User: What is the target, and where does the binder sit?

Reply: It is a nuclear transport factor 2 family protein from an unclassified Bradyrhizobium, possibly just one domain. The site spans a helical stretch near the N-terminus and a neighbouring strand. All structures and binding changes here are computed, with nothing measured at the bench.

User: The target sequence is: MSSIDLIAIAIDWLDAYRAGDLFIVDCYADDASLQCDCGDKKELRGAHAIAAYWHQRFVETCAGDLIDLQWNGSDVVLHFRASDEILQAVLTFNPDGSLQRSRRALFNNQAAIGTENP

The starting design, a 63-residue minibinder with two helices, is: NPEILAALLKALKRYKEIASVLEPRLERLIKEGGPIKEIEETITLIRESKEMIKIIKAAIAAQ

How does the candidate R14S/E41Q fare?

Reply: The modelled interaction gets much weaker. Originally, the binder's R14, in helix 1, lies against target A8 and I11 and forms a salt bridge with D12, while E41, in helix 2, touches target W71. The candidate has no reliable pose, and the two substitutions' effects cannot be separated.

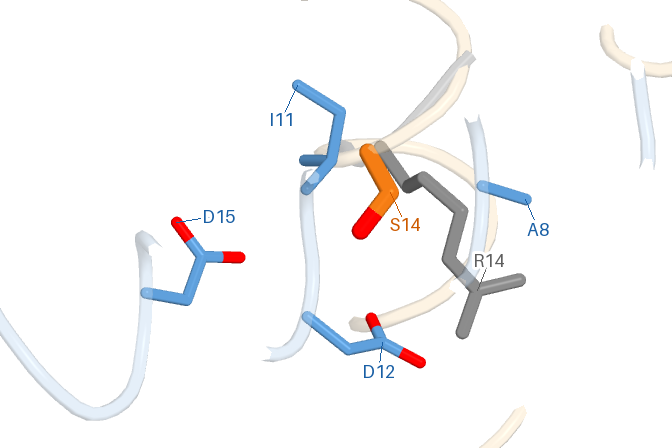
R14S overlaid on the earlier pose near A8, I11, D12 and D15, with the old side chain gray, the new orange and target residues blue. Each close-up shows one of several predicted models, with close polar atoms joined by dashes; a bond that most other predictions lack is treated as absent in the text.

User: What about R25P/E48K?

Reply: It is predicted to diminish binding sharply, leaving placement uncertain. Binder R25 pairs with target D68 and leans on Q70, while E48 grazes target I4. Proline removes a positive charge and may distort helix 1, though the charge reversal at 48 could also matter.

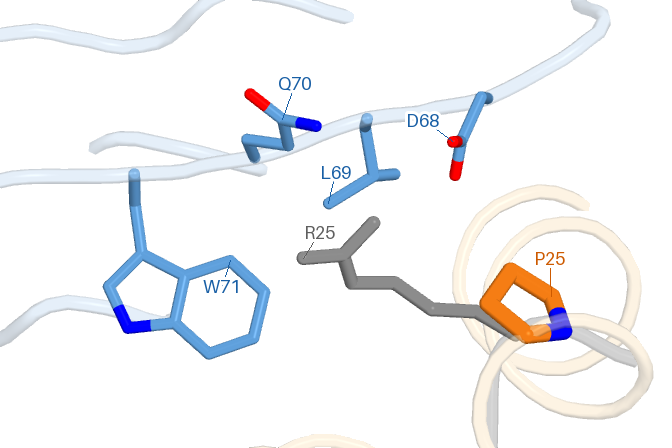
R25P overlaid on the earlier pose near target D68 and Q70.

User: And L22E?

Reply: The modelled interaction is far weaker, with no dependable pose. Binder L22 rests against target L69 and W71, a hydrophobic patch that probably tolerates charge poorly.

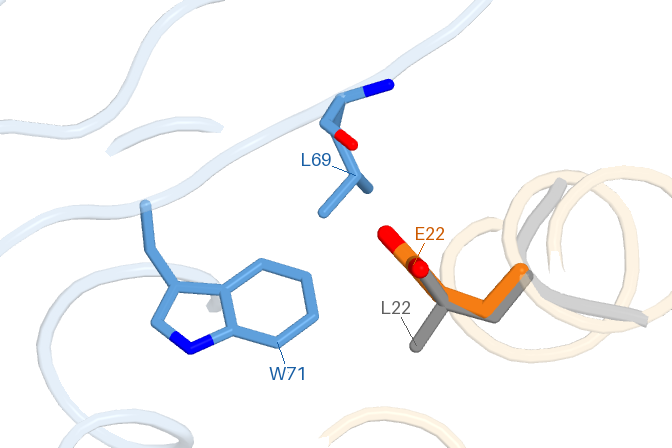
L22E overlaid on the earlier pose near target L69 and W71.

User: What does R25L do?

Reply: Predicted binding falls steeply, and no convincing pose emerges. Leucine suits a helix but cannot pair with target D68, which suggests that arginine's charge and reach matter.

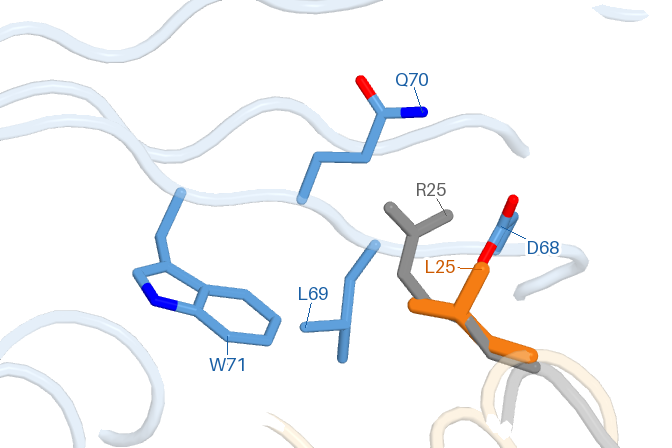
R25L overlaid on the earlier pose near target D68 and Q70.

User: How about P24G/I56V?

Reply: This is predicted to boost binding and becomes the running best. Neither position touches the target steadily, before or after, and binder I18 loses contact with target I4, so contacts don't explain the gain. Removing proline may relax helix 1, but neither substitution is tested alone.

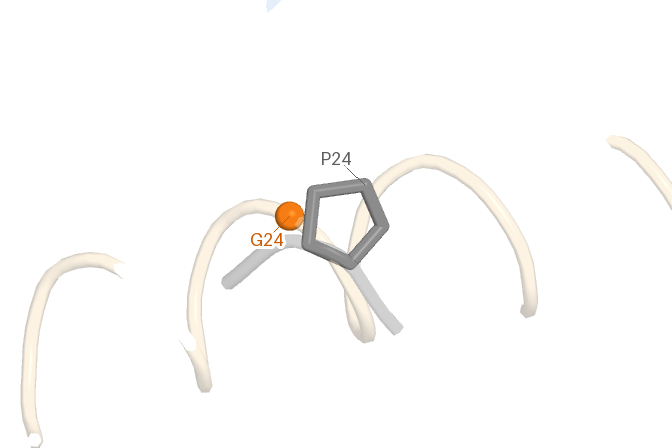
P24G, with no target residue close enough to draw.

User: What happens on adding E41Q?

Reply: The modelled interaction gets stronger, so E41Q joins the running best. Glutamine keeps glutamate's contact with target W71 and adds a hydrogen bond to its backbone, although binder Y15 leaves target I4. The neutral amide, which can donate hydrogen bonds, may suit this strand better.

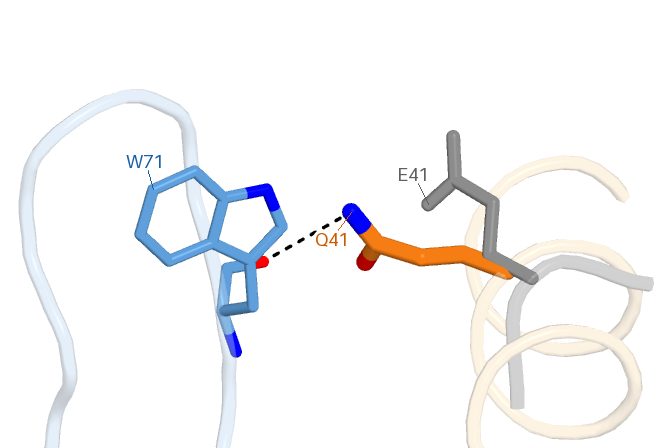
E41Q beside target W71.

User: And R14S/I30V/I43A/E48D?

Reply: Predicted binding gets a boost, and all four are carried forward. S14 only brushes target I11, D12 and D15, but binder K10 takes over R14's salt bridge with D12. D48 touches target I4 as E48 does, and positions 30 and 43 make no lasting contact. No substitution earns individual credit. R14S and E41Q, unfavorable together in the starting design, now coexist, so background evidently matters.

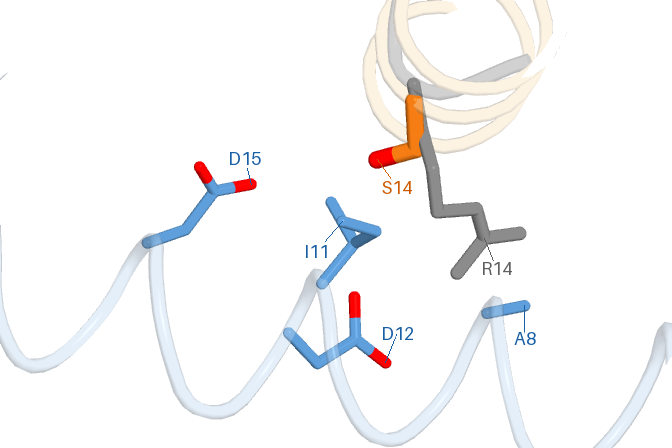
R14S beside target A8, I11, D12 and D15.

User: What comes of K10R/Y15R/I18E/R25Y?

Reply: The modelled interaction weakens greatly, without a trustworthy pose. In the running best, binder I18 nestles among target I7, A8, I11 and L69, and Y15 covers A8. Charges on this nonpolar surface are plausibly costly, but the substitutions also disturb the partners of target D12 and D68.

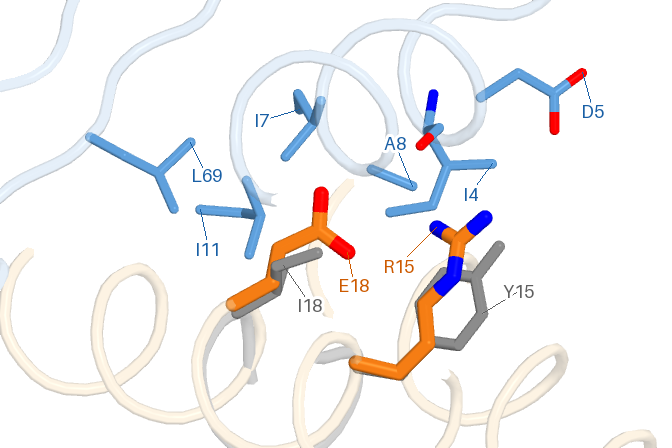
I18E and Y15R overlaid on the earlier pose near target I7, A8, I11 and L69.

User: What about S14H?

Reply: It is predicted to diminish binding. Where serine hardly reaches the target, histidine presses against I11, D12 and D15 and hydrogen-bonds to both aspartates. However, binder K10 loses its salt bridge with D12, which may outweigh those additions.

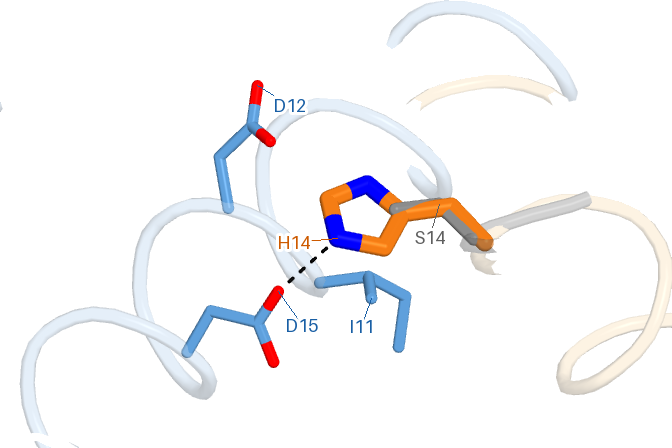
S14H beside target I11, D12 and D15.

User: How does E17D/I18V/L22W/Q41M do?

Reply: The modelled interaction gets much weaker, and the binder's placement is unresolved. Binder E17 pairs with target R18 and touches L66, despite the like charge of nearby D15; aspartate may fall short. The other substitutions shrink I18 in the hydrophobic centre, add bulk against target L69 and remove the amide beside target W71. Any could contribute.

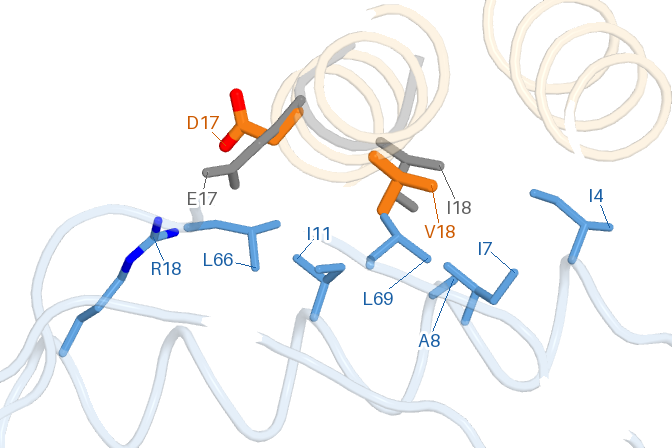
I18V and E17D overlaid on the earlier pose near target I7, I11, R18 and L66.

User: And R28K/S49G?

Reply: A large drop in binding is predicted, with no reliable pose. Binder R28 forms a salt bridge with target D68, and S49 skims target I4. Lysine keeps the charge but may miss arginine's geometry, or glycine may loosen helix 2.

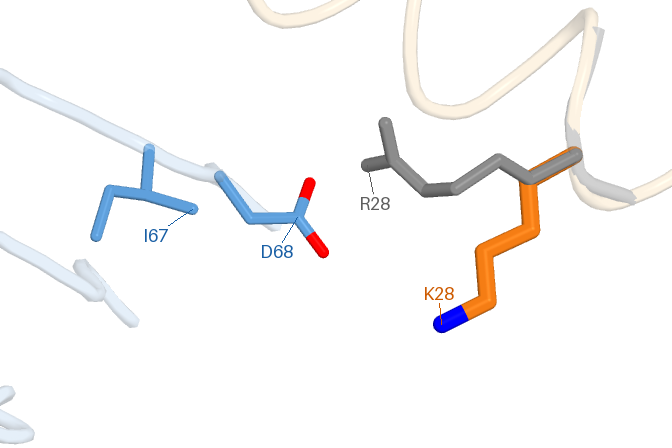
R28K overlaid on the earlier pose near target I67 and D68.

User: What does K10R/I18V give?

Reply: A far weaker modelled interaction. R10 fails to keep lysine's salt bridge with target D12. V18 retains target I7, I11 and L69 but loses A8, and binder V21 slips off L69. A new hydrogen bond from binder S14 to target D15 apparently cannot compensate. Even conservative substitutions can be costly, though these two aren't separated.

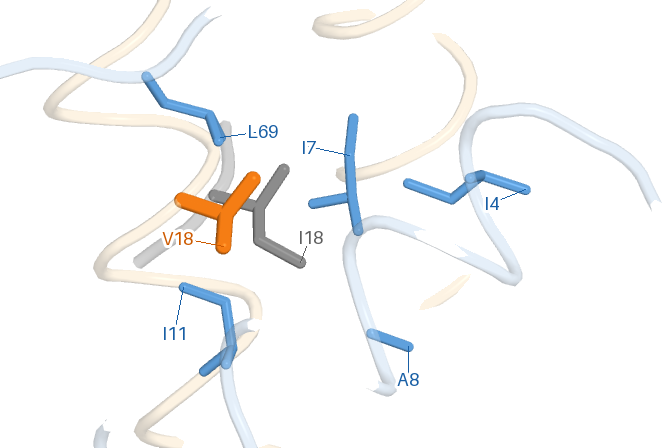
I18V beside target I7, A8, I11 and L69.

User: How about K10N/E17W/V21R/S49F?

Reply: This is predicted to diminish binding severely, and the pose is uncertain. The binder gives up the charges pairing with target D12 and R18. Arginine may crowd V21's place against target L66, D68 and L69, while phenylalanine adds bulk near target I4. The cause could be shared.

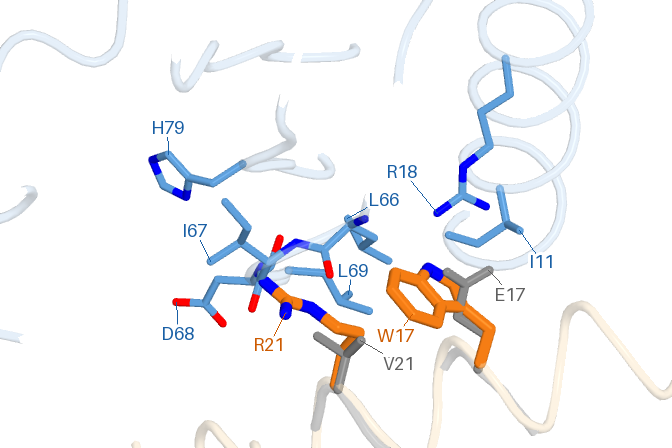
V21R and E17W overlaid on the earlier pose near target R18, L66, D68 and L69.

User: And K10N/L22K/R25Y/M52V?

Reply: The modelled interaction becomes far weaker, with no credible placement. Binder K10 and R25 lose the charges that complement target D12 and D68, and lysine puts a charge against target L69. These seem likelier causes than replacing M52, which only grazes target I4.

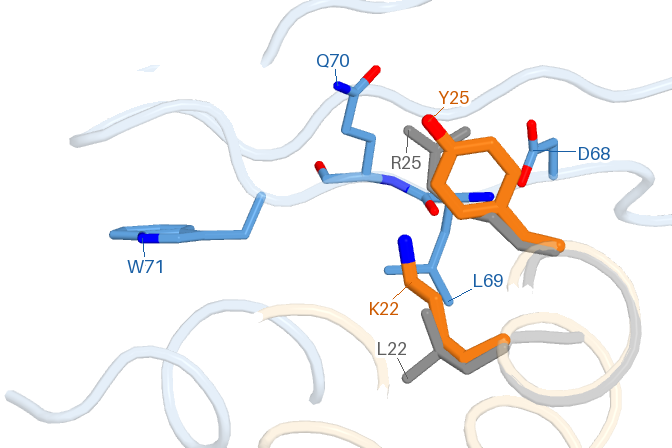
R25Y and L22K overlaid on the earlier pose near target D68, L69 and Q70.

User: What happens with E38R/S49M?

Reply: Predicted binding diminishes sharply. E38 has no steady contact, whereas R38 hydrogen-bonds to the backbone of target W71. M49 meets target I4 more fully than serine, and binder L45 gains I4 and W71. Only binder Y15's contact with target A8 disappears, so contacts don't readily explain so large a drop.

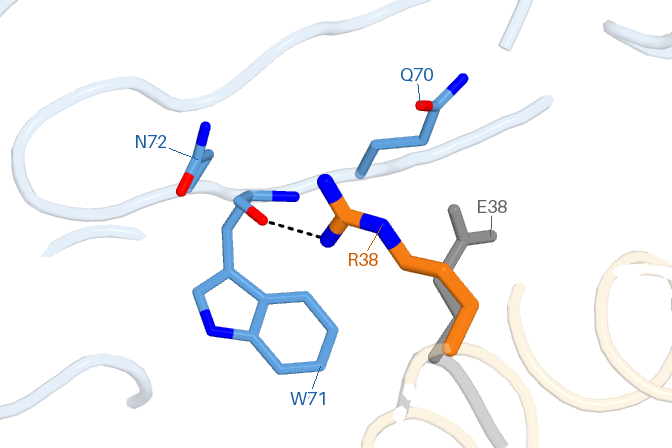
E38R beside target Q70, W71 and N72.

User: What about R28F?

Reply: The modelled interaction gets much weaker, lacking a dependable pose. Phenylalanine cannot reproduce binder R28's salt bridge with target D68, and as the only substitution, it suggests that this pairing matters.

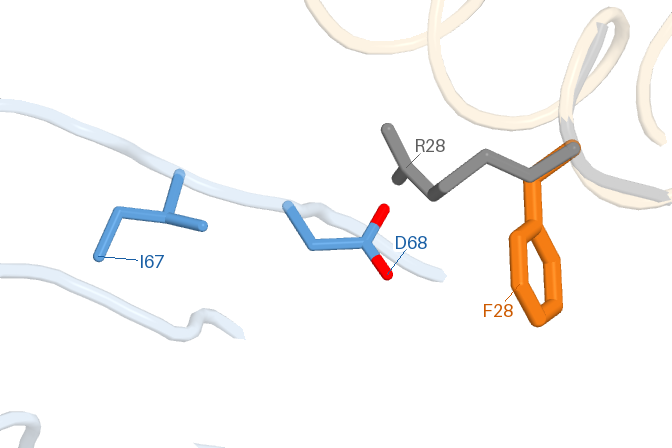
R28F overlaid on the earlier pose near target I67 and D68.

User: And D48K?

Reply: It is predicted to diminish binding greatly. Lysine loses aspartate's contact with target I4, and binder I18 separates from target L69. The charge reversal may shift the binder, though no lost salt bridge with the target accounts for it.

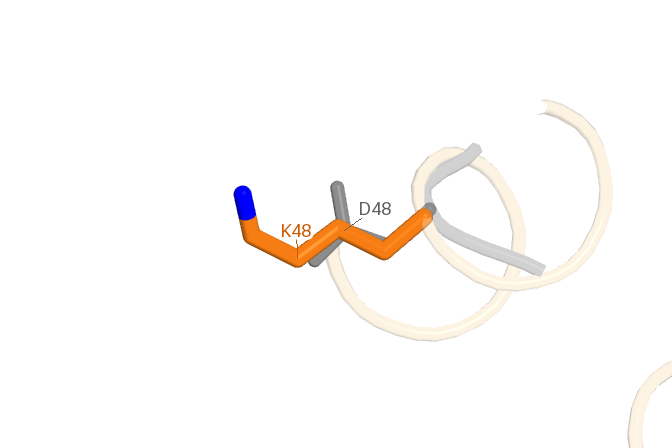
D48K with the earlier binder overlaid on the new pose, and no target residue close enough to draw.

User: Which design is best overall?

Reply: The one carrying R14S/P24G/I30V/E41Q/I43A/E48D/I56V. Its modelled interaction is much stronger than the starting design's, and its interface is confidently predicted.

Its sequence is: NPEILAALLKALKSYKEIASVLEGRLERLVKEGGPIKEIEQTATLIRDSKEMIKIVKAAIAAQ

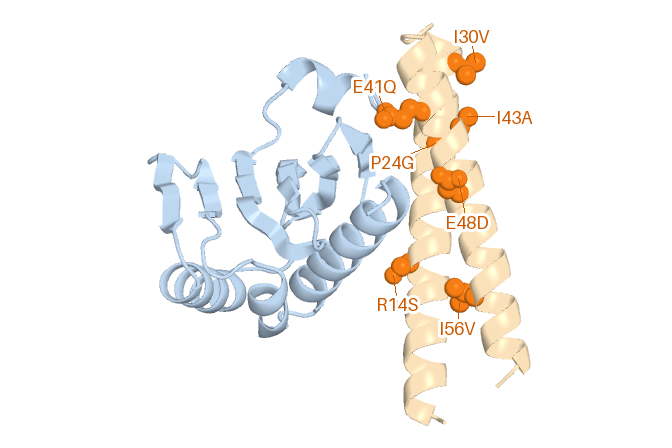
The final complex, with the target pale blue, the binder pale orange and side chains that differ from the start as orange spheres.

User: What does this target want from a binder?

Reply: The predictions favor a hydrophobic centre on helix 1: binder Y15, I18, V21 and L22, covering target I7, A8, I11, L66 and L69. Around it they favor complementary charges, with binder R25 and R28 at target D68, K10 at target D12 and E17 at target R18. The evidence is most direct for L22, R25 and R28, each substituted alone. At 14, small serine is preferred to histidine, perhaps because it leaves room for K10.

On helix 2, they favor glutamine at 41 against target W71, although its backbone hydrogen bond does not persist in the final design, and an acidic residue at 48 beside target I4. Binder L45 adds nonpolar contact with target I7.

They disfavor charges in the hydrophobic centre, replacing either arginine facing D68, lysine at 48, and adding contacts at the expense of existing ones.